# Mutations at the interface of a nanobody and a STAS/SEC14 domain protein

## The starting complex

The starting design was a 122-residue nanobody (VHH) modelled against a STAS/SEC14 domain-containing protein from Alteromonadales.

Target sequence: MNAHGDFSLLWDGDLLIVKTFGPFNEIGLKITISKIRESILRKDLKSWRKMEVWDEETLGSPDVVSTGEAVAKWYKDNGCYASAIIVCNSLQEQLVDNIISNNTKSFRNQEAAMNWLNLQNT

Starting nanobody sequence: QVQLQESGGGSVQPGGSLTLSCAASGYGYDRIIAGWFRQAPGKENEGVAAIAIAKGTTTYADSVKGRFTISRDNAKDTVYLRMNSLKPEDTAIYYCASIFRSRVTGKLSLYWGQGTQVTVSS

This is the structural model for those sequences.
Amino acid sequence: MNAHGDFSLLWDGDLLIVKTFGPFNEIGLKITISKIRESILRKDLKSWRKMEVWDEETLGSPDVVSTGEAVAKWYKDNGCYASAIIVCNSLQEQLVDNIISNNTKSFRNQEAAMNWLNLQNT
Amino acid sequence: QVQLQESGGGSVQPGGSLTLSCAASGYGYDRIIAGWFRQAPGKENEGVAAIAIAKGTTTYADSVKGRFTISRDNAKDTVYLRMNSLKPEDTAIYYCASIFRSRVTGKLSLYWGQGTQVTVSS
């Protein structure tokens, strides 16, 4: 198999938790996106929120950067009202906070991300 | 096609200062985010600083806060890293990284420079 990159995915109520392990090649990224989309559609929630945990190499692949904006738009169009991304470095932080989407914010740890997500729901 | 050219590396004694530059060249793109990474012998690549080009918002690794300053000169399409109070631990190859948006396709792309050596020793 030539797919590179890995992920895990878990639902906790209305919260989708995705962990990514880069680097991704084109095949690996397509598979990852397809499986996440399938999970979202099968869950069939009108409104939900997301936490992503990135490793250092998640953005090391040009394909992730080139498709990330479109993927974030798809999530928003399909019911994601808040997205927290736990980042490892300053470039990831800037990409998330300035480019990805207005319902998405970066964090350096999971506790801060959960605290923020809980405020979006109240 | 986009190219990044780093310059400004060299050798200094502890406590010294250096300024690195990263000039972008090419057509049909907008530079959106720029950052600096470093890799010391035997260590993992570390994201040091990043800047959102339009807004000027900056982010830093904890290891360099208060000592390093990232800035940009949009007229010259150049990003700078001013490094003060240098320590032997700052010895590394420093890489410029930048995220560009194509004016033709609207897609984001990540580009890296070739690296410039910084050596801090007595």
């Amino acid at each position: 198999m030539n797919a590179h990159g890995d992920f895990s995915l878990l639902w906790d109520g209305d919260l989708l938790i995705v962990k990514t392990f880069g680097p991704f090649n084109e095949i690996g990224l397509k598979i990852t996106i397809s499986k996440i989309r399938e999970s979202i559609l099968r869950k069939d929630l009108k409104s939900w929120r997301k936490m992503e945990v990135w490793d250092e190499e998640t953005l090391g692949s040009p394909d992730v950067v080139s498709t990330g904006e479109a993927v974030a738009k798809w999530y928003k169009d399909n019911g994601c009202y808040a997205s927290a991304i736990i980042v490892c470095n300053s470039l990831q932080e800037q990409l998330v906070d300035n480019i990805i989407s207005n319902n998405t914010k970066s964090f350096r740890n999971q506790e801060a991300a959960m605290n923020w997500l809980n405020l979006q729901n109240t | 096609q986009v190219q990044l050219q780093e310059s400004g590396g060299g050798s200094v004694q502890p406590g010294g200062s250096l300024t690195l530059s990263c000039a972008a060249s090419g057509y049909g793109y907008d530079r959106i985010i720029a950052g600096w990474f470093r890799q010391a012998p035997g260590k993992e690549n570390e994201g040091v600083a990043a800047i959102a080009i339009a807004k000027g918002t900056t982010t830093y690794a904890d290891s360099v806060k208060g000592r390093f300053t990232i800035s940009r000169d949009n007229a010259k399409d150049t990003v700078y890293l001013r490094m003060n109070s240098l320590k032997p631990e700052d010895t590394a190859i420093y890489y410029c990284a930048s995220i560009f948006r194509s004016r033709v396709t609207g897609k984001l792309s990540l580009y890296w420079g070739q690296g410039t050596q910084v050596t801090v020793s007595s």

Residues are numbered sequentially along each chain, without an antibody numbering scheme. The nanobody sat across two helical stretches of the target. On one, its CDR1 residues I32 and I33 both met target I99, and I33 also reached Q94 and L95. Framework residue F37 rested against target N89 and L91, while CDR2 residues A50, T57 and T59 hydrogen-bonded to target Q94. On the other stretch, CDR3 residues I99, L108 and L110 gathered around target V65, and R101 formed a salt bridge with target E69. Both chains have an isoleucine at position 99.

All structures were computed, and the effect of each mutation was inferred from those predictions rather than measured. Each trial mutated the nanobody and was compared with the working design, the most favorable sequence up to that point.

## Contacts with target I99, E69 and Q94

Trial 1 combined I32D, R101A and L108V. In the starting design, I32 lay against target I99, R101 paired with target E69, and L108 covered target V65. Relative to that design, the mutations seemed to strongly disfavor complex formation in the prediction, and they were dropped. The variant could not be placed reliably on the target. It put a charge beside a hydrophobic residue, removed the salt bridge and shortened a nonpolar contact, any of which could have contributed.

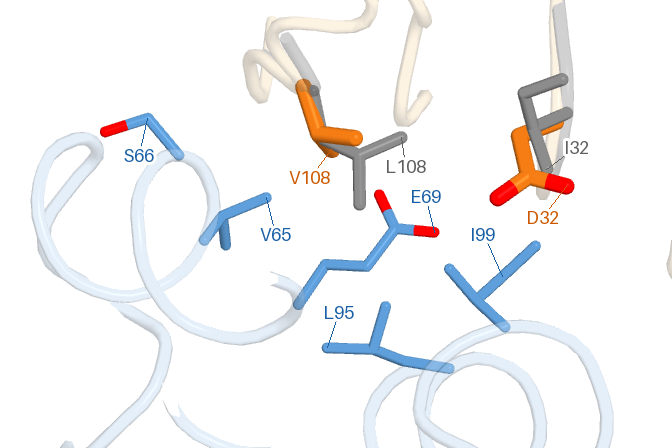
L108V and I32D overlaid on the earlier pose near target V65, E69, L95 and I99, with old side chains in gray, new ones in orange and target residues in blue. These views use one predicted model apiece and draw its polar contacts as dashes; the text goes by what most predictions agree on, which may be fewer bonds.

Trial 2 tested I51M in CDR2, where the isoleucine only grazed target Q94. The predicted binding call was essentially no change, so the starting sequence remained the working design. Methionine made the same marginal contact. Nearby, the backbone hydrogen bond to Q94 passed from nanobody A50 to A52, and T57 added a bond to the same glutamine. Position 51 probably contributed too little surface for an exchange of nonpolar side chains to matter.

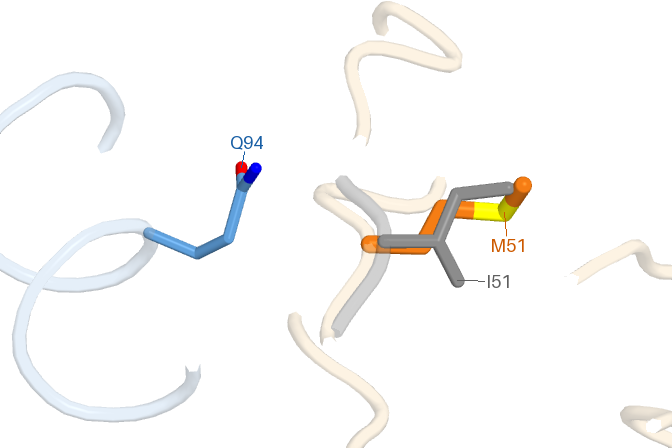
I51M beside target Q94.

Trial 3 made the single mutation I32W, replacing the CDR1 isoleucine that rested on target I99. The calculation suggested poorer binding, and the mutation was not kept. No dependable binding arrangement emerged. Tryptophan is hydrophobic, but its rigid double ring was probably too large for the space that isoleucine had occupied.

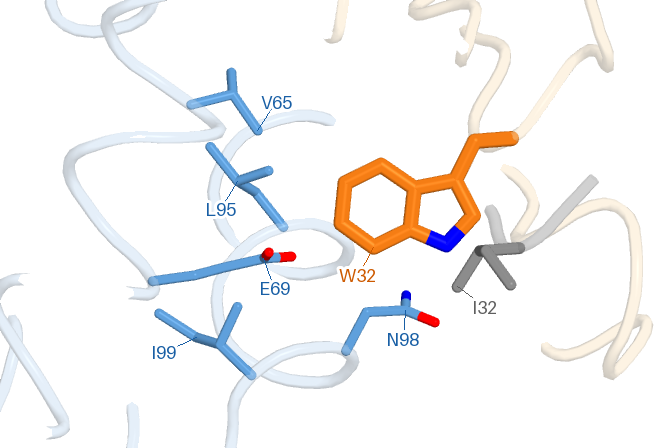
I32W near target V65, E69, L95, N98 and I99.

## CDR1 and the rim of the interface

Trial 4 combined G28D, I51M and S109A. G28 had no consistent contact with the target, while I51 brushed target Q94 and S109 brushed target V65. Relative to the working design, the set was predicted to favor complex formation, and all three mutations were carried forward.

D28 stayed clear of the target, M51 remained at the edge of Q94, and A109 lightly touched target P62. In CDR2, K55 gained a hydrogen bond to target N98. The backbone bonds from A50 and T57 to Q94 gave way to one from the A52 backbone and a different bond from T57. Because I51M alone had been neutral and had produced much of this rearrangement, the gain probably needed at least one of the other mutations, perhaps acting through loop conformation.

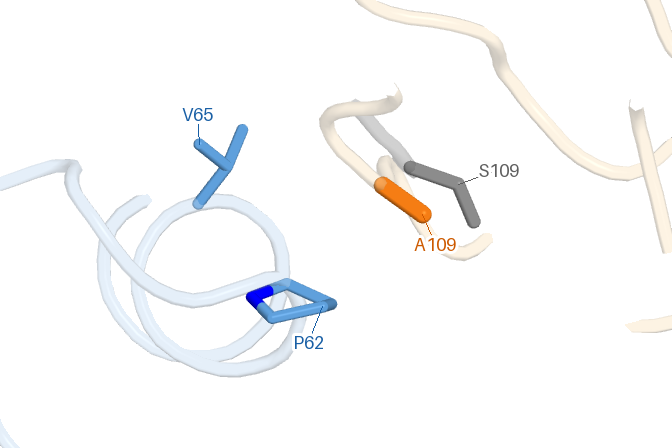
S109A with target P62 and V65.

Trial 5 introduced A34Q at a CDR1 position where alanine made no lasting contact with the target. The computed binding call was a gain, and Q34 joined the working design. The glutamine just reached target L91, and nanobody T59 picked up a hydrogen bond to target S90. The longer side chain may have adjusted how the neighboring residues sat, but its own faint contact did not explain the result.

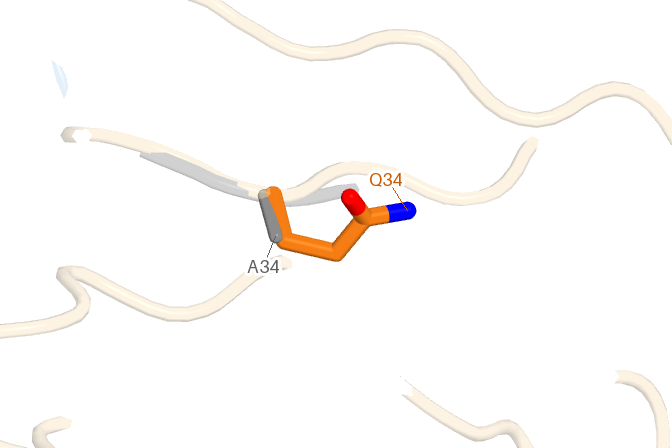
A34Q, with no target residue close enough to be drawn.

Trial 6 combined Y29S, I32V and T57S. Y29 had no regular target partner, I32 lay against target I99, and T57 hydrogen-bonded to target Q94. The prediction suggested better binding, and the three mutations were retained. S29 remained out of contact, V32 still met target I99, and S57 kept the bond to Q94. Valine preserved the compact nonpolar character of position 32, and serine preserved the hydroxyl at position 57, which probably explains why both were accommodated. The unchanged contacts did not reveal which mutation supplied the gain.

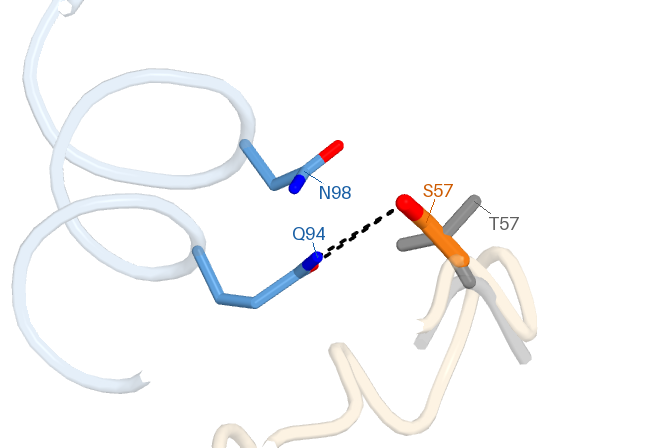
T57S with target Q94 and N98.

## CDR3 at target V65 and CDR2 at target S90

Trial 7 combined M51H, K107Y and L108R. M51 and K107 were peripheral, skimming target Q94 and S66 respectively, whereas L108 now lay against target V65, E69 and I99. Relative to the working design, the combination was predicted to strongly disfavor complex formation and was set aside. The model gave no trustworthy placement. Although arginine might in principle pair with E69, it brought a charge to a site bordered by valine and isoleucine. That mismatch was a plausible cause, but the other mutations could not be excluded.

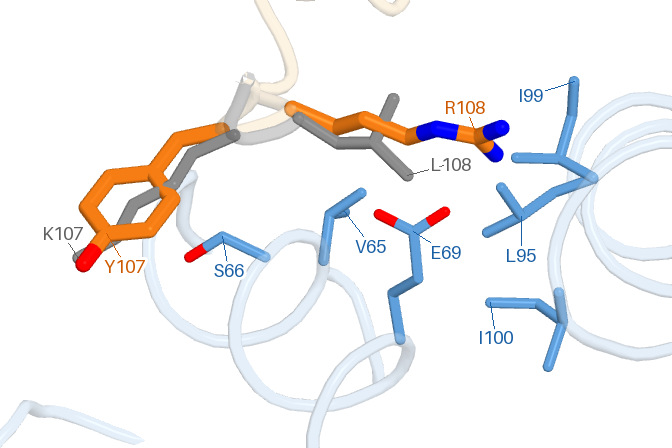
L108R and K107Y overlaid on the earlier pose near target V65, S66, E69 and I99.

Trial 8 combined T59V, L108F and L110V. Nanobody T59 contacted target E93 and hydrogen-bonded to Q94. L108 covered target V65, E69 and I99, and L110 lightly touched target L59, P62, V65 and L91. The predicted binding call was a large loss, and the working design stood.

The nanobody shifted on the target. F108 moved to target G60 and S61, V110 settled against target L59, and V59 only grazed target Q94 and N98. The hydrogen bonds from A52 and S57 to Q94 disappeared, as did the one from K55 to N98. Reshaping both leucines may have displaced CDR3 and pulled CDR2 out of register, although the change at position 59 could also have played a part.

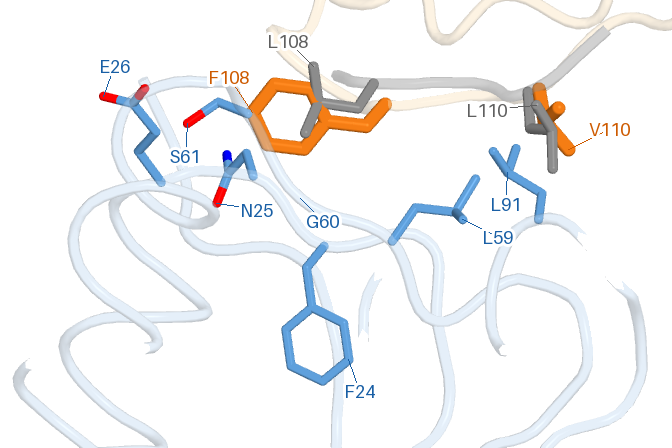
L108F and L110V, with the old nanobody overlaid on the new pose, near target L59, G60, S61 and L91.

Trial 9 tested T59G, removing the side chain that lay on target E93 and bonded to Q94. Modelling suggested better binding, and G59 was adopted. The backbones of nanobody G59 and Y60 both formed hydrogen bonds to target S90, while the bonds from A52 to Q94 and from K55 to N98 were lost. The absence of a side chain probably let this strand approach the target helix more closely, a fit that appeared to outweigh the interactions given up.

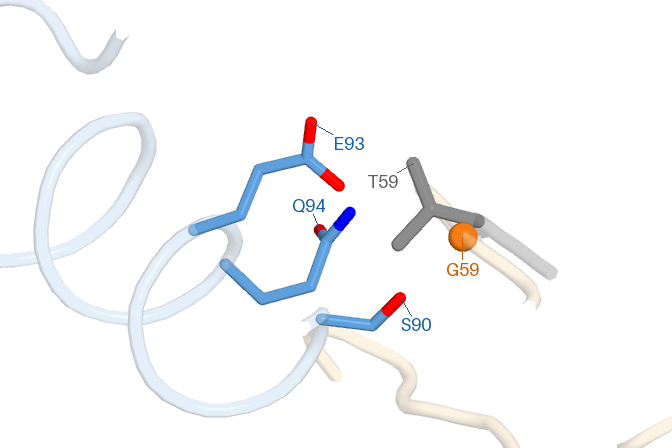
T59G with target S90, E93 and Q94.

Trial 10 made the adjacent mutation T58A, at a threonine that had only slight contact with target Q94. Relative to the working design, it seemed to leave predicted complex formation about the same, and T58 was kept. Alanine touched Q94 just as lightly, suggesting that the threonine hydroxyl and methyl groups added little to the interface.

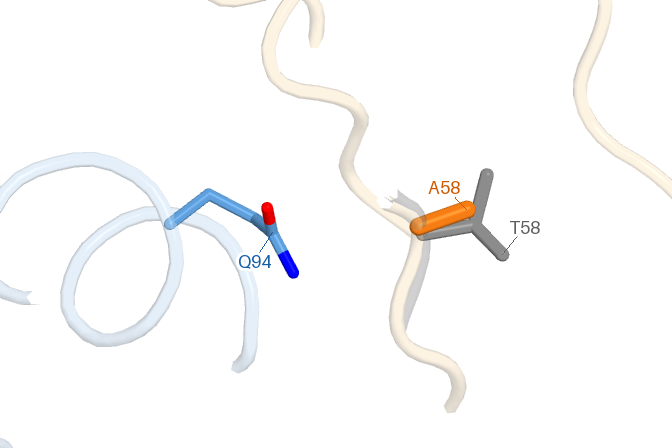
T58A beside target Q94.

## The surface around target L91 and L95

Trial 11 introduced I33T, at the CDR1 residue that spanned target L91, Q94, L95 and I99. The computed binding call was a large loss, and I33 was retained. The variant had no well-defined position on the target. Threonine is branched like isoleucine but smaller and polar, so it probably left this largely hydrophobic patch underfilled and placed a hydroxyl in unsuitable surroundings.

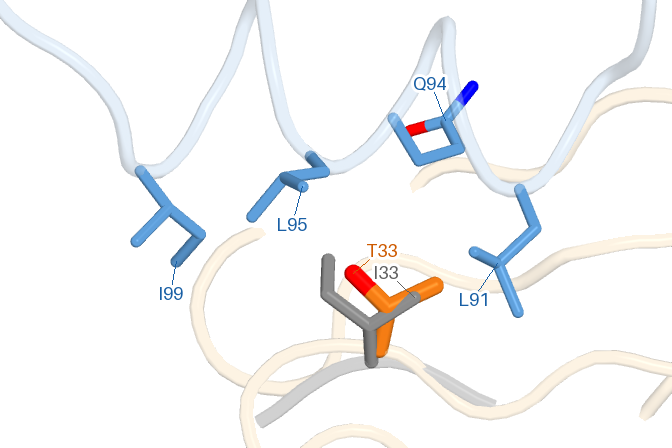
I33T overlaid on the earlier pose with target L91, Q94, L95 and I99.

Trial 12 combined G59N, L108V and L110E. G59 bonded through its backbone to target S90, L108 lay on target V65 and E69, and L110 skirted target L59, P62, V65 and L91. The calculation suggested much poorer binding, and none of the mutations was kept. The modelled complex was too uncertain to assign contacts. Asparagine may have obstructed the approach to S90, valine may have fallen short of V65, and glutamate would have faced nonpolar residues. The trial did not separate these effects.

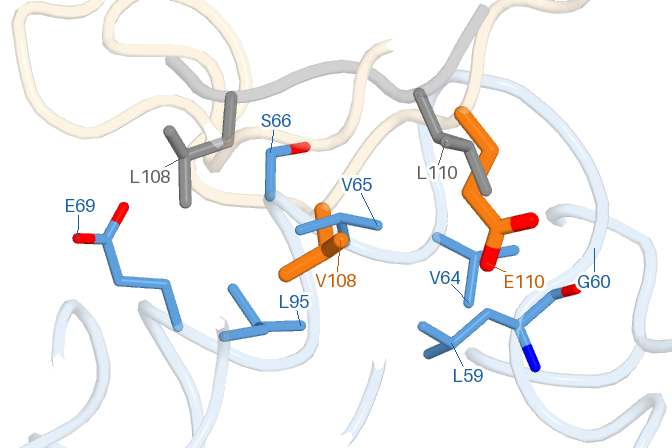
L108V and L110E overlaid on the earlier pose near target L59, V65, E69 and L95.

Trial 13 combined M51K, S57N and I99Y. M51 sat at the margin of target Q94, S57 hydrogen-bonded to it, and nanobody I99 bridged target V65 and L95. Relative to the working design, these mutations were predicted to strongly disfavor complex formation and were discarded. No reliable complex was obtained. Tyrosine may have crowded the junction between the target helices, though the added charge and the altered hydrogen-bonding group in CDR2 were also possible causes.

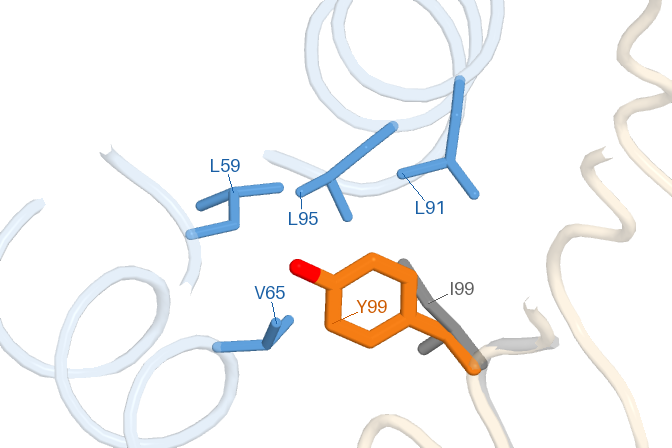
Nanobody I99Y overlaid on the earlier pose with target L59, V65, L91 and L95.

Trial 14 combined I33L, G35Y and L108G. I33 covered target L91, Q94, L95 and I99, G35 just met target L91, and L108 rested on target V65 and E69. The predicted binding call was a large loss, leaving the working design unchanged. The placement of the variant was unresolved. A tyrosine ring probably had little room beside L91, and glycine removed the side-chain packing at position 108. With those changes present, the trial could not show whether leucine alone would serve at position 33.

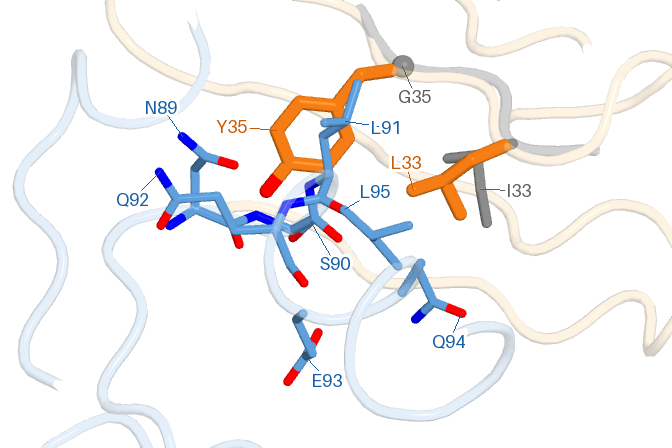
I33L and G35Y overlaid on the earlier pose near target S90, L91, Q94 and L95.

Trial 15 combined K55Y, K107T and L110M. K55 lay against target N98, K107 brushed target S66, and L110 made light contact with target L59, P62, V65 and L91. Modelling suggested much poorer binding, and the mutations were not adopted. The nanobody could not be positioned with any certainty. The mostly modest original contacts did not explain so large a drop, although replacing both lysines reduced the positive charge offered to a site containing several glutamates.

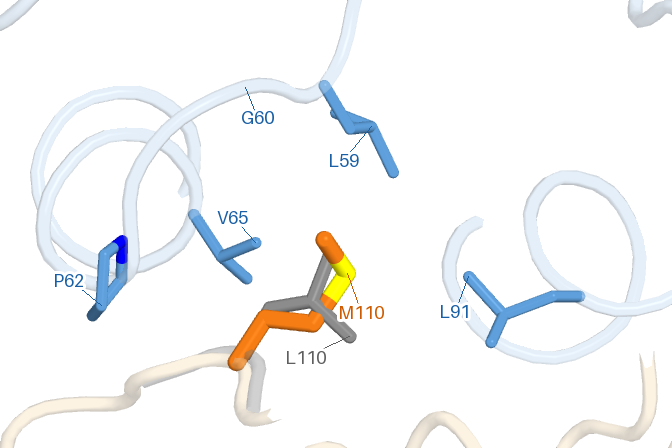
L110M overlaid on the earlier pose with target L59, P62, V65 and L91.

## The resulting interface

The best design overall came from trial 9 and carried G28D, Y29S, I32V, A34Q, I51M, T57S, T59G and S109A. It was predicted to bind far better than the starting design, and its interface was modelled with confidence.

Final nanobody sequence: QVQLQESGGGSVQPGGSLTLSCAASGYDSDRVIQGWFRQAPGKENEGVAAMAIAKGSTGYADSVKGRFTISRDNAKDTVYLRMNSLKPEDTAIYYCASIFRSRVTGKLALYWGQGTQVTVSS

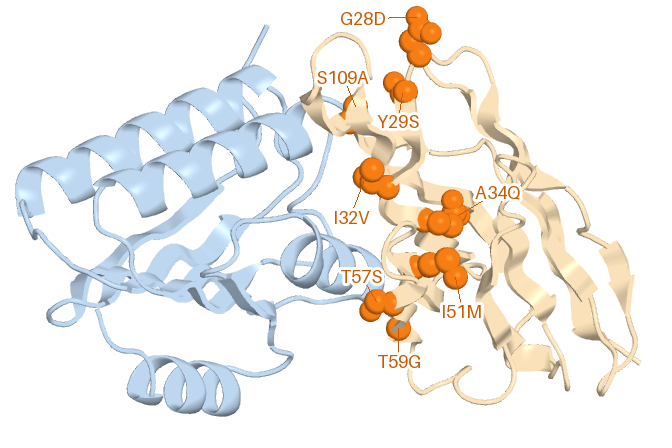
The whole final complex, with the target in pale blue, the nanobody in pale orange and side chains that differ from the start as orange spheres.

The predictions favored a close-fitting nonpolar center over target V65, L91, L95 and I99. The nanobody supplied it through I33, I99 and L108, with F37 against target N89 and L91 and A50 against target S90, L91 and Q94. The evidence was most direct for isoleucine at position 33, where threonine alone caused a large predicted loss. Every variant that replaced L108 also fared much worse, though each carried other mutations.

Around that center, the predictions favored small residues in CDR2. Glycine at position 59 allowed backbone bonds from G59 and Y60 to target S90, and a hydroxyl at position 57 bonded to target Q94. A52 and K55 lay against target N98, and in CDR3, R101 kept its salt bridge to target E69, though none of these was tested alone. Glutamine was preferred to alanine at position 34, and a compact aliphatic residue suited position 32. Positions 51 and 58 tolerated methionine and alanine, respectively.

The predictions argued against tryptophan at position 32 and a smaller polar residue at position 33. Less certainly, because the evidence came from combined mutations, they also argued against charges facing the hydrophobic patch and new aromatic rings at positions 35, 99 and 108.